The target is an HTH tetR-type domain-containing protein from Microbacteriaceae.

Target sequence: MTGDTPDRRSQIVRAAIDDIIELGVHRATHRSIAARAAVPPGSLTYYFGGLHEIFEAAFRAMYTDMSQEYRARLERATNVDAAIDAVVDLIAGDYVDDRQMRALFEMYSFGSVNATVREYCHDWMRLSRSSLSMHFPERTARALDALIEGWPMHRYFERRDLDRAYVRDVVQAVVRLG

Starting minibinder sequence: MLDLDGLSPEDQDRALDAAFDVVYDGMDEAQALLIRGLITEGELAELEAPLQPVNRRLVRARERAERRRAR

Backbone model:
Amino acid sequence: MTGDTPDRRSQIVRAAIDDIIELGVHRATHRSIAARAAVPPGSLTYYFGGLHEIFEAAFRAMYTDMSQEYRARLERATNVDAAIDAVVDLIAGDYVDDRQMRALFEMYSFGSVNATVREYCHDWMRLSRSSLSMHFPERTARALDALIEGWPMHRYFERRDLDRAYVRDVVQAVVRLG
Amino acid sequence: MLDLDGLSPEDQDRALDAAFDVVYDGMDEAQALLIRGLITEGELAELEAPLQPVNRRLVRARERAERRRAR
């Protein structure tokens, strides 16, 4: 009697994230996801009632992992200067790479037509603000989150690293306003 | 419903894969309409609803074929 079967649902979810990054929500299909996951065609519908449920599971896994990393970085900060450095790293450091940025664009786009993923987008913002609120007042946390959302997008499309010293100056200015 | 009893294991798999592809094509097309903003989520659910019983029968047929090979 063996109860140790690989977690096929998780395998499919990971493949779906990769498929969405490579093809976008417009081109990802049951067939492309099953191929990427190396599973038989029927395996997807055993776990999911349709492609929308696969996308919902994929985006949920992605944003919750990213939110946990966001929080972990802020939890490690033990004073205001360390918290400012953590925010600068979230903006200008290695928190979001090109693949994760592409996945966020796809999540935001799909949230315009899928109510569940729209709620994930809202929860993503709320969790980010909650993490920042460990160190900063709510108004400051909202302003910092806007910078964390916006400047990595600029880096992505402009293909240029952010000016880390300037980012820090702006972050410090925002913190002083609170 | 496909009659699988007279097919080799390989032909059973081919037939089931083909039947799943038909179900998938329908669901994928309905999803594409949602993404294009041409239908609502409620309309997507209605378009997919007739496919769910077919899908369940195919899943059971696949499980049955796999159990037979395991013996």

All structures and binding outcomes here were predicted by computation, and none was measured in an assay.

Round 1 made the change I35R in the binder's first helix, where isoleucine lay against target V25, H26 and F110. Predicted affinity decreased relative to the running best, then the starting design. The variant could not be placed reliably on the target. A long, charged side chain probably suited this largely nonpolar patch poorly.

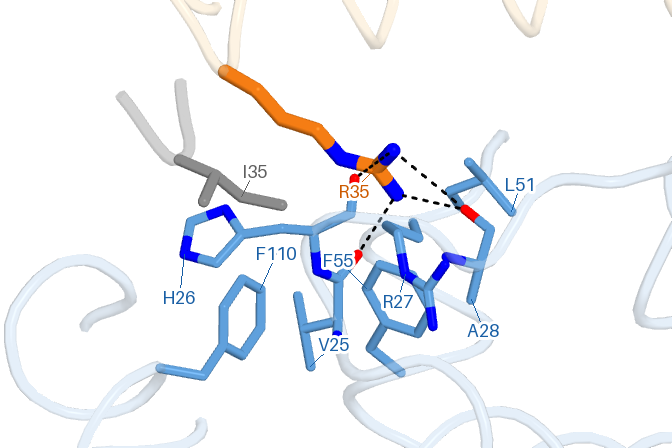
I35R near target V25, H26 and F110, with the old side chain in gray, the new one in orange and target residues in blue. Only one of the repeated predictions is pictured each time, with dashes for its possible hydrogen bonds; a bond that most other predictions lack is treated as absent in the text.

Round 2 tried D28Y, also in the first helix. The aspartate touched target T29 and H30, hydrogen bonding to both the backbone and side chain of H30. Under this variant, interaction with the target was predicted to be disfavoured. No dependable bound structure emerged, but a bulky ring was unlikely to reproduce the short carboxylate's hydrogen bonds.

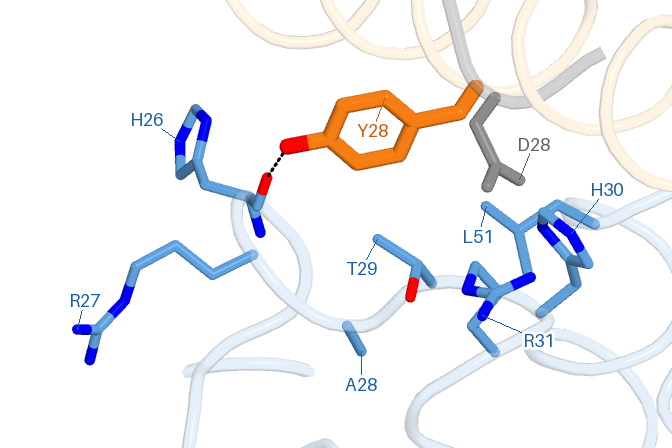
D28Y beside target T29, H30 and R31.

Round 3 introduced E41H in the second helix. The glutamate touched target N114 and A115 and hydrogen bonded to N114 and the A115 backbone, while sitting near the like charge of target E56. The resulting binder was predicted to grip less firmly than the running best. Its placement was uncertain; losing the glutamate's hydrogen bonds may have outweighed any relief from repulsion.

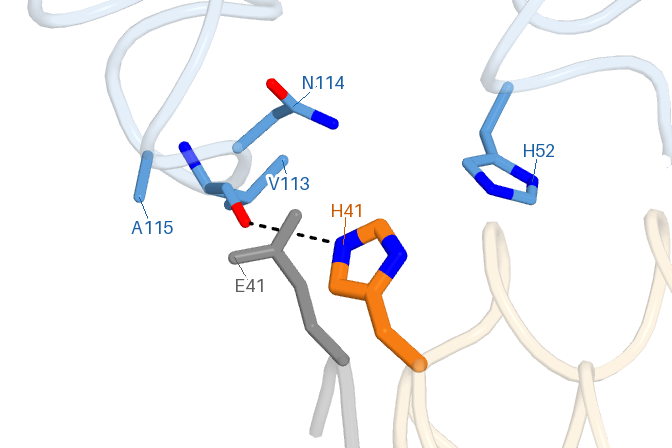
E41H with target H52, V113, N114 and A115.

Round 4 tested L34I, at a first-helix leucine resting on target V113. Computed affinity fell below that of the running best. The new contacts could not be established. Isoleucine is similarly hydrophobic but branches closer to the backbone, which may have spoiled the fit or weakened the helix.

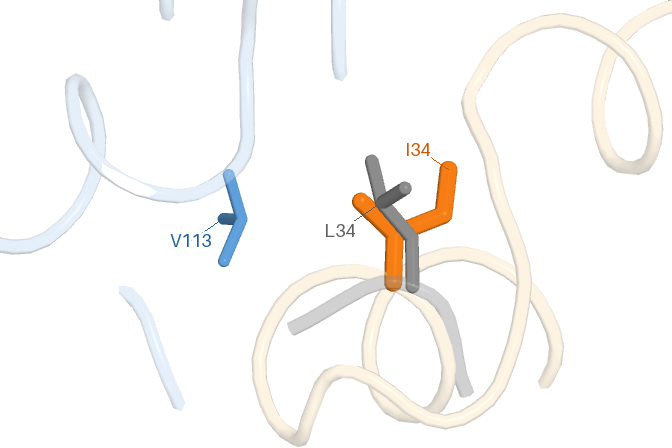
L34I next to target V113.

Round 5 made L44A, shortening a second-helix side chain that leaned on target H52. Interaction was predicted to be essentially unaffected, and the change was not kept. Alanine made no lasting target contact. Elsewhere, binder D21 and E48 gained hydrogen bonds to target H30 and H52 respectively, while binder D17 and Y24 lost contact with target P41. Either these shifts balanced out or the leucine contributed little.

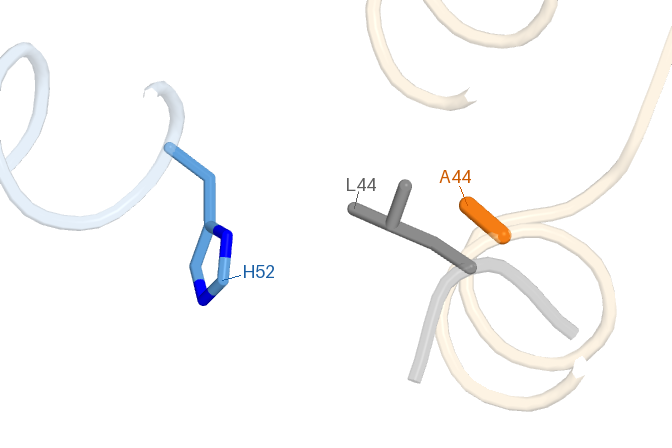
L44A next to target H52.

Round 6 combined L34I/V59I. The leucine touched target V113, and the valine, in the second helix, touched target Y46. The pair yielded a binder expected to hold the target less firmly than the running best. No reliable complex was obtained. L34I had been unfavourable alone and could have accounted for the loss without any help from V59I.

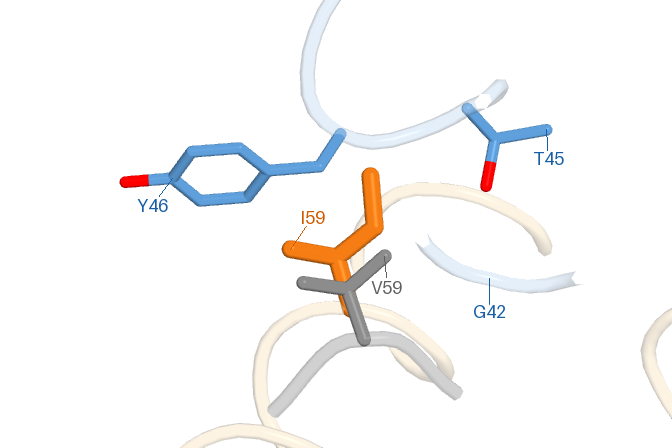
V59I with target G42, T45 and Y46.

Round 7 paired D17E/M27P in the first helix, where the aspartate met target P41 and the methionine met target H30. Modelled affinity decreased relative to the running best, and the binding geometry was unresolved. Proline at 27 could have disrupted the helix beside binder D28, although neither change was tested alone.

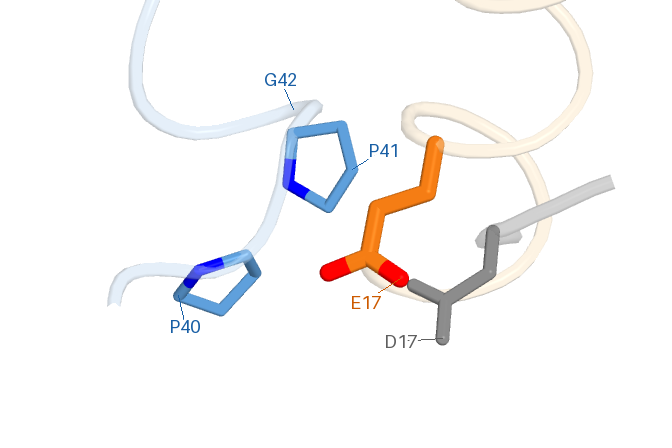
D17E near target P40, P41 and G42.

Round 8 tried I35E, again replacing the isoleucine against target V25, H26 and F110. Interaction was predicted to be disfavoured, with no trustworthy placement of the binder. Since both charge signs had now fared worse, the patch probably needed a nonpolar partner.

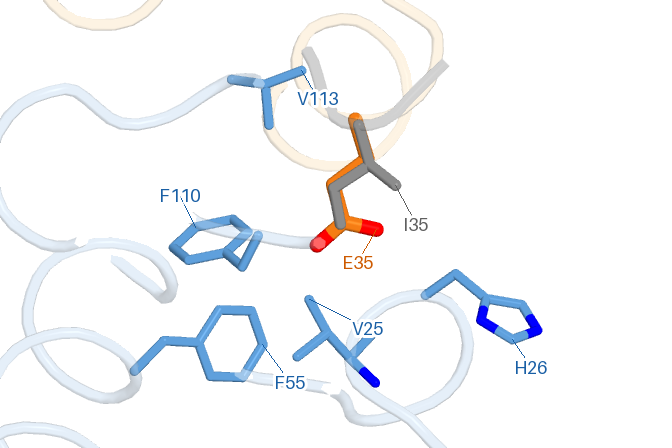
I35E among target V25, H26, F55 and F110.

Round 9 introduced D21Q/D28H in the first helix. Binder D21 formed a salt bridge with target R31, and binder D28 hydrogen bonded to target H30. The predicted grip was weaker than that of the running best. The new contacts were uncertain; removing the carboxylates plausibly cost both interactions, but their shares could not be separated.

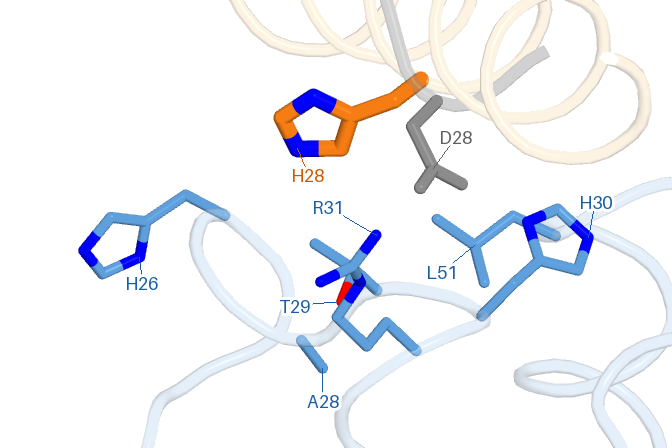
D28H beside target T29, H30 and R31.

Round 10 made D17P, at the aspartate lying against target P41. Predicted affinity increased, and this variant became the running best. Proline only grazed P41, but binder N55 gained a hydrogen bond to the target T45 backbone and binder R62 reached target G42. The benefit may have come from a shift in how the helices sat, since the local contact did not explain it.

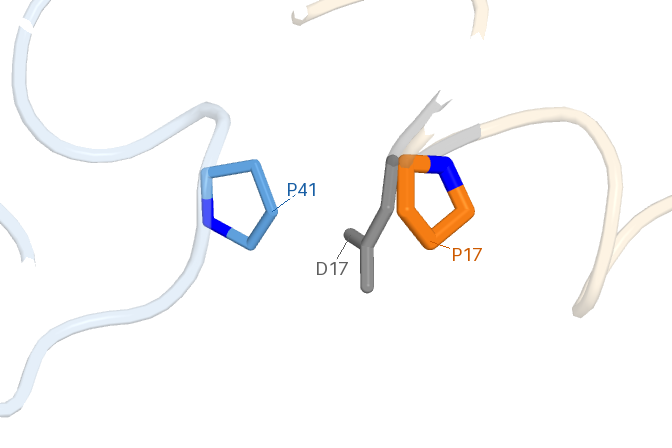
D17P next to target P41.

Round 11 added D28E to the D17P design, lengthening the side chain that touched target T29 and hydrogen bonded to target H30. Binding was computed to be disfavoured, and no convincing bound arrangement was found. With the charge preserved, the result suggested that aspartate's exact reach mattered, consistent with the tyrosine and histidine variants.

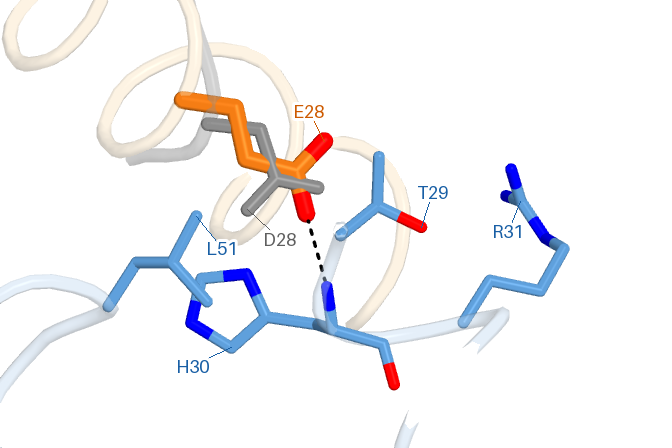
D28E with target T29, H30, R31 and L51.

Round 12 tested Y24H in the first helix. The tyrosine contacted target H30, P41, L44 and T45 and hydrogen bonded to the backbone of P41 and G42. The change yielded a binder predicted to grip more firmly, and D17P/Y24H became the running best. Histidine stayed against H30 and P41 and hydrogen bonded to T45. Binder F20 and V59 also settled against target T45, while binder N55 lost its hydrogen bonds there and binder L44 eased away from target H52. A smaller side chain may have let the binder seat better.

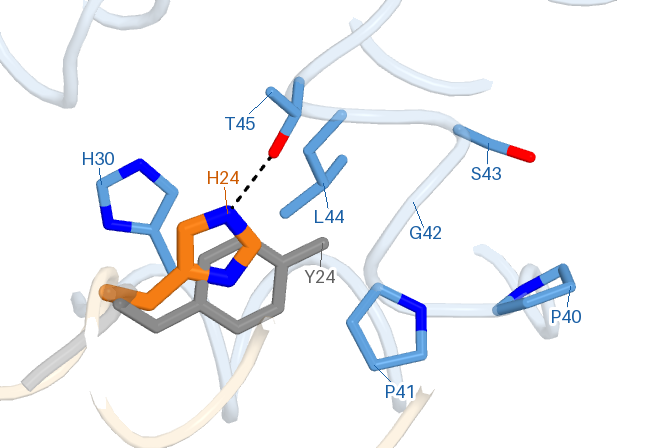
Y24H among target H30, P41, G42, L44 and T45.

Round 13 tried H24T, replacing the histidine that touched target H30 and P41 and hydrogen bonded to target T45. Predicted affinity roughly matched the running best, so histidine stayed. Threonine touched only H30. Binder N55 recovered its hydrogen bonds to target T45 and binder L44 its contact with target H52, but binder F20 left target P41 and T45, and binder V59 left T45. The tie suggested that shedding tyrosine's bulk mattered more than histidine's particular hydrogen bond.

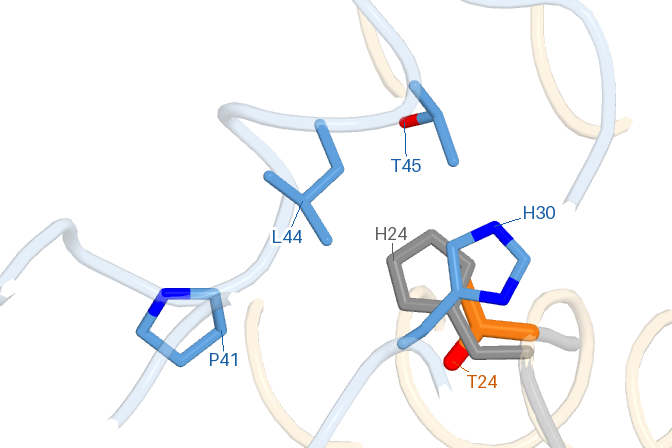
H24T with target H30, P41, L44 and T45.

Round 14 combined P17D/L44H, at a proline that only brushed target P41 and a leucine that by then hardly reached target H52. Interaction was predicted to be favoured, and both changes were carried forward with Y24H. The restored aspartate lay against P41 and the new histidine against H52. Binder D21 also met target P41, while binder R62 left target G42. Renewed packing at either site could have helped, but neither change was isolated on this background.

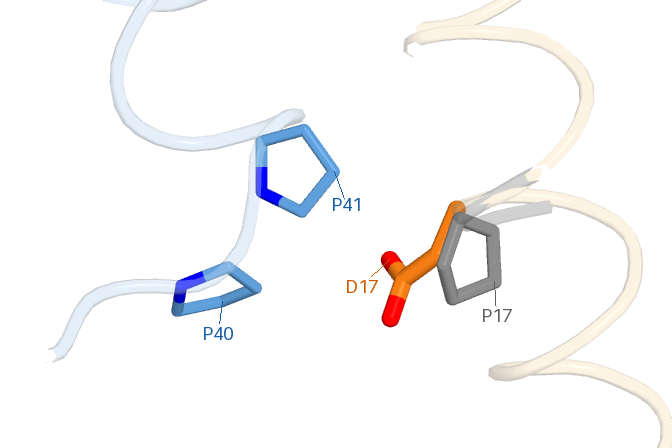
P17D near target P40 and P41.

Round 15 made V59I alone, where the valine rested on target T45 and Y46. This binder was expected to grip about as firmly as the running best, and valine was retained. Isoleucine touched the same residues, so its extra carbon apparently added little. That tolerance also pointed to L34I as the likelier liability in round 6.

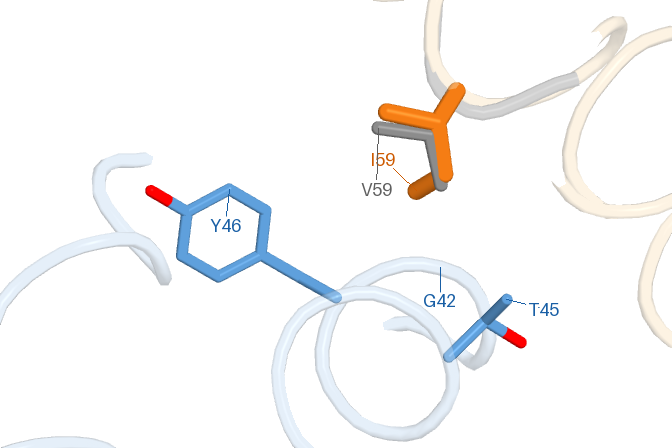
V59I beside target G42, T45 and Y46.

Round 16 introduced I35Y at the isoleucine facing target V25, H26 and F110. Predicted affinity dropped far below the running best. Tyrosine kept those neighbours and added a hydrogen bond to target S109. However, binder Q31 lost its contact with target F110 and its hydrogen bond to the target H52 backbone, and binder H24 lost contact with target L44. The larger ring probably pushed other parts of the interface out of position.

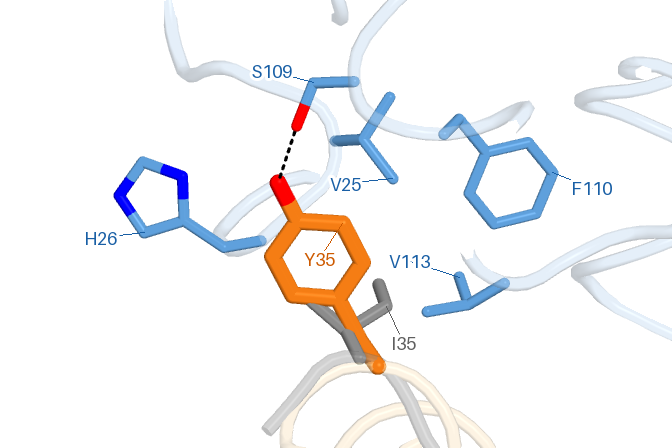
I35Y among target V25, H26, S109 and F110.

Round 17 paired H44Q/Q52H in the second helix. The histidine lay against target H52, and the glutamine hydrogen bonded to the backbone of target G49. Interaction was predicted to be largely unaffected, and the running best stood. Each new side chain made only glancing contact with its predecessor's partner, which suggested that neither interaction was decisive.

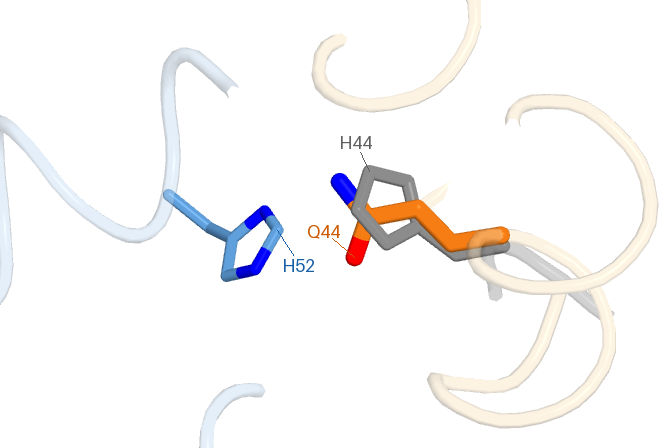
H44Q next to target H52.

The best design overall came from round 14 and differed from the start by Y24H/L44H, position 17 having returned to aspartate. It was predicted to bind far better than the start, with a confidently modelled interface.

Final sequence: MLDLDGLSPEDQDRALDAAFDVVHDGMDEAQALLIRGLITEGEHAELEAPLQPVNRRLVRARERAERRRAR

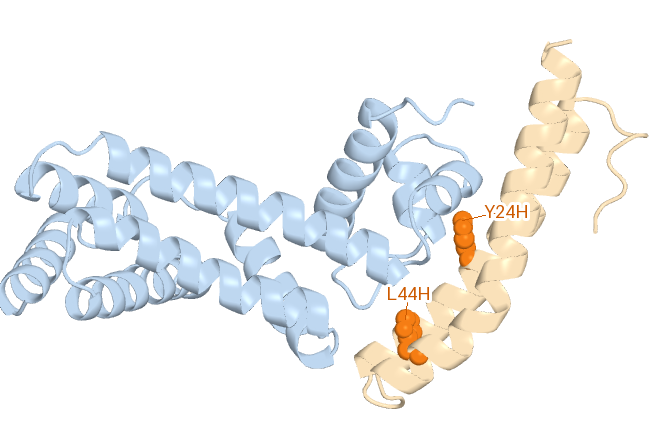
The whole final complex, with the target in pale blue, the binder in pale orange and the side chains that differ from the start as orange spheres.

Against this target, the predictions favoured an interface carried mainly by the binder's first helix. The clearest preferences were aspartate at 28 to hydrogen bond with target H30, isoleucine at 35 against target V25, H26 and F110, and leucine at 34 on target V113. Position 24 did better with something smaller than tyrosine, histidine and threonine being about equal. The best model also kept binder D21 and D25 in salt bridges with target R31, binder F20 against target P41, G42 and T45, and binder Q31 against target L51, H52, F55 and F110, although none of these was changed alone.

On the second helix, the predictions favoured glutamate over histidine at 41, beside target N114 and A115. Histidine at 44 belonged to the best design, but positions 44, 52 and 59 tolerated alternatives. The changes to avoid were a charge or, especially, a large aromatic ring at 35, a longer or bulkier side chain at 28, and isoleucine at 34. Proline at 27 also looked risky, though that evidence came only from a paired change.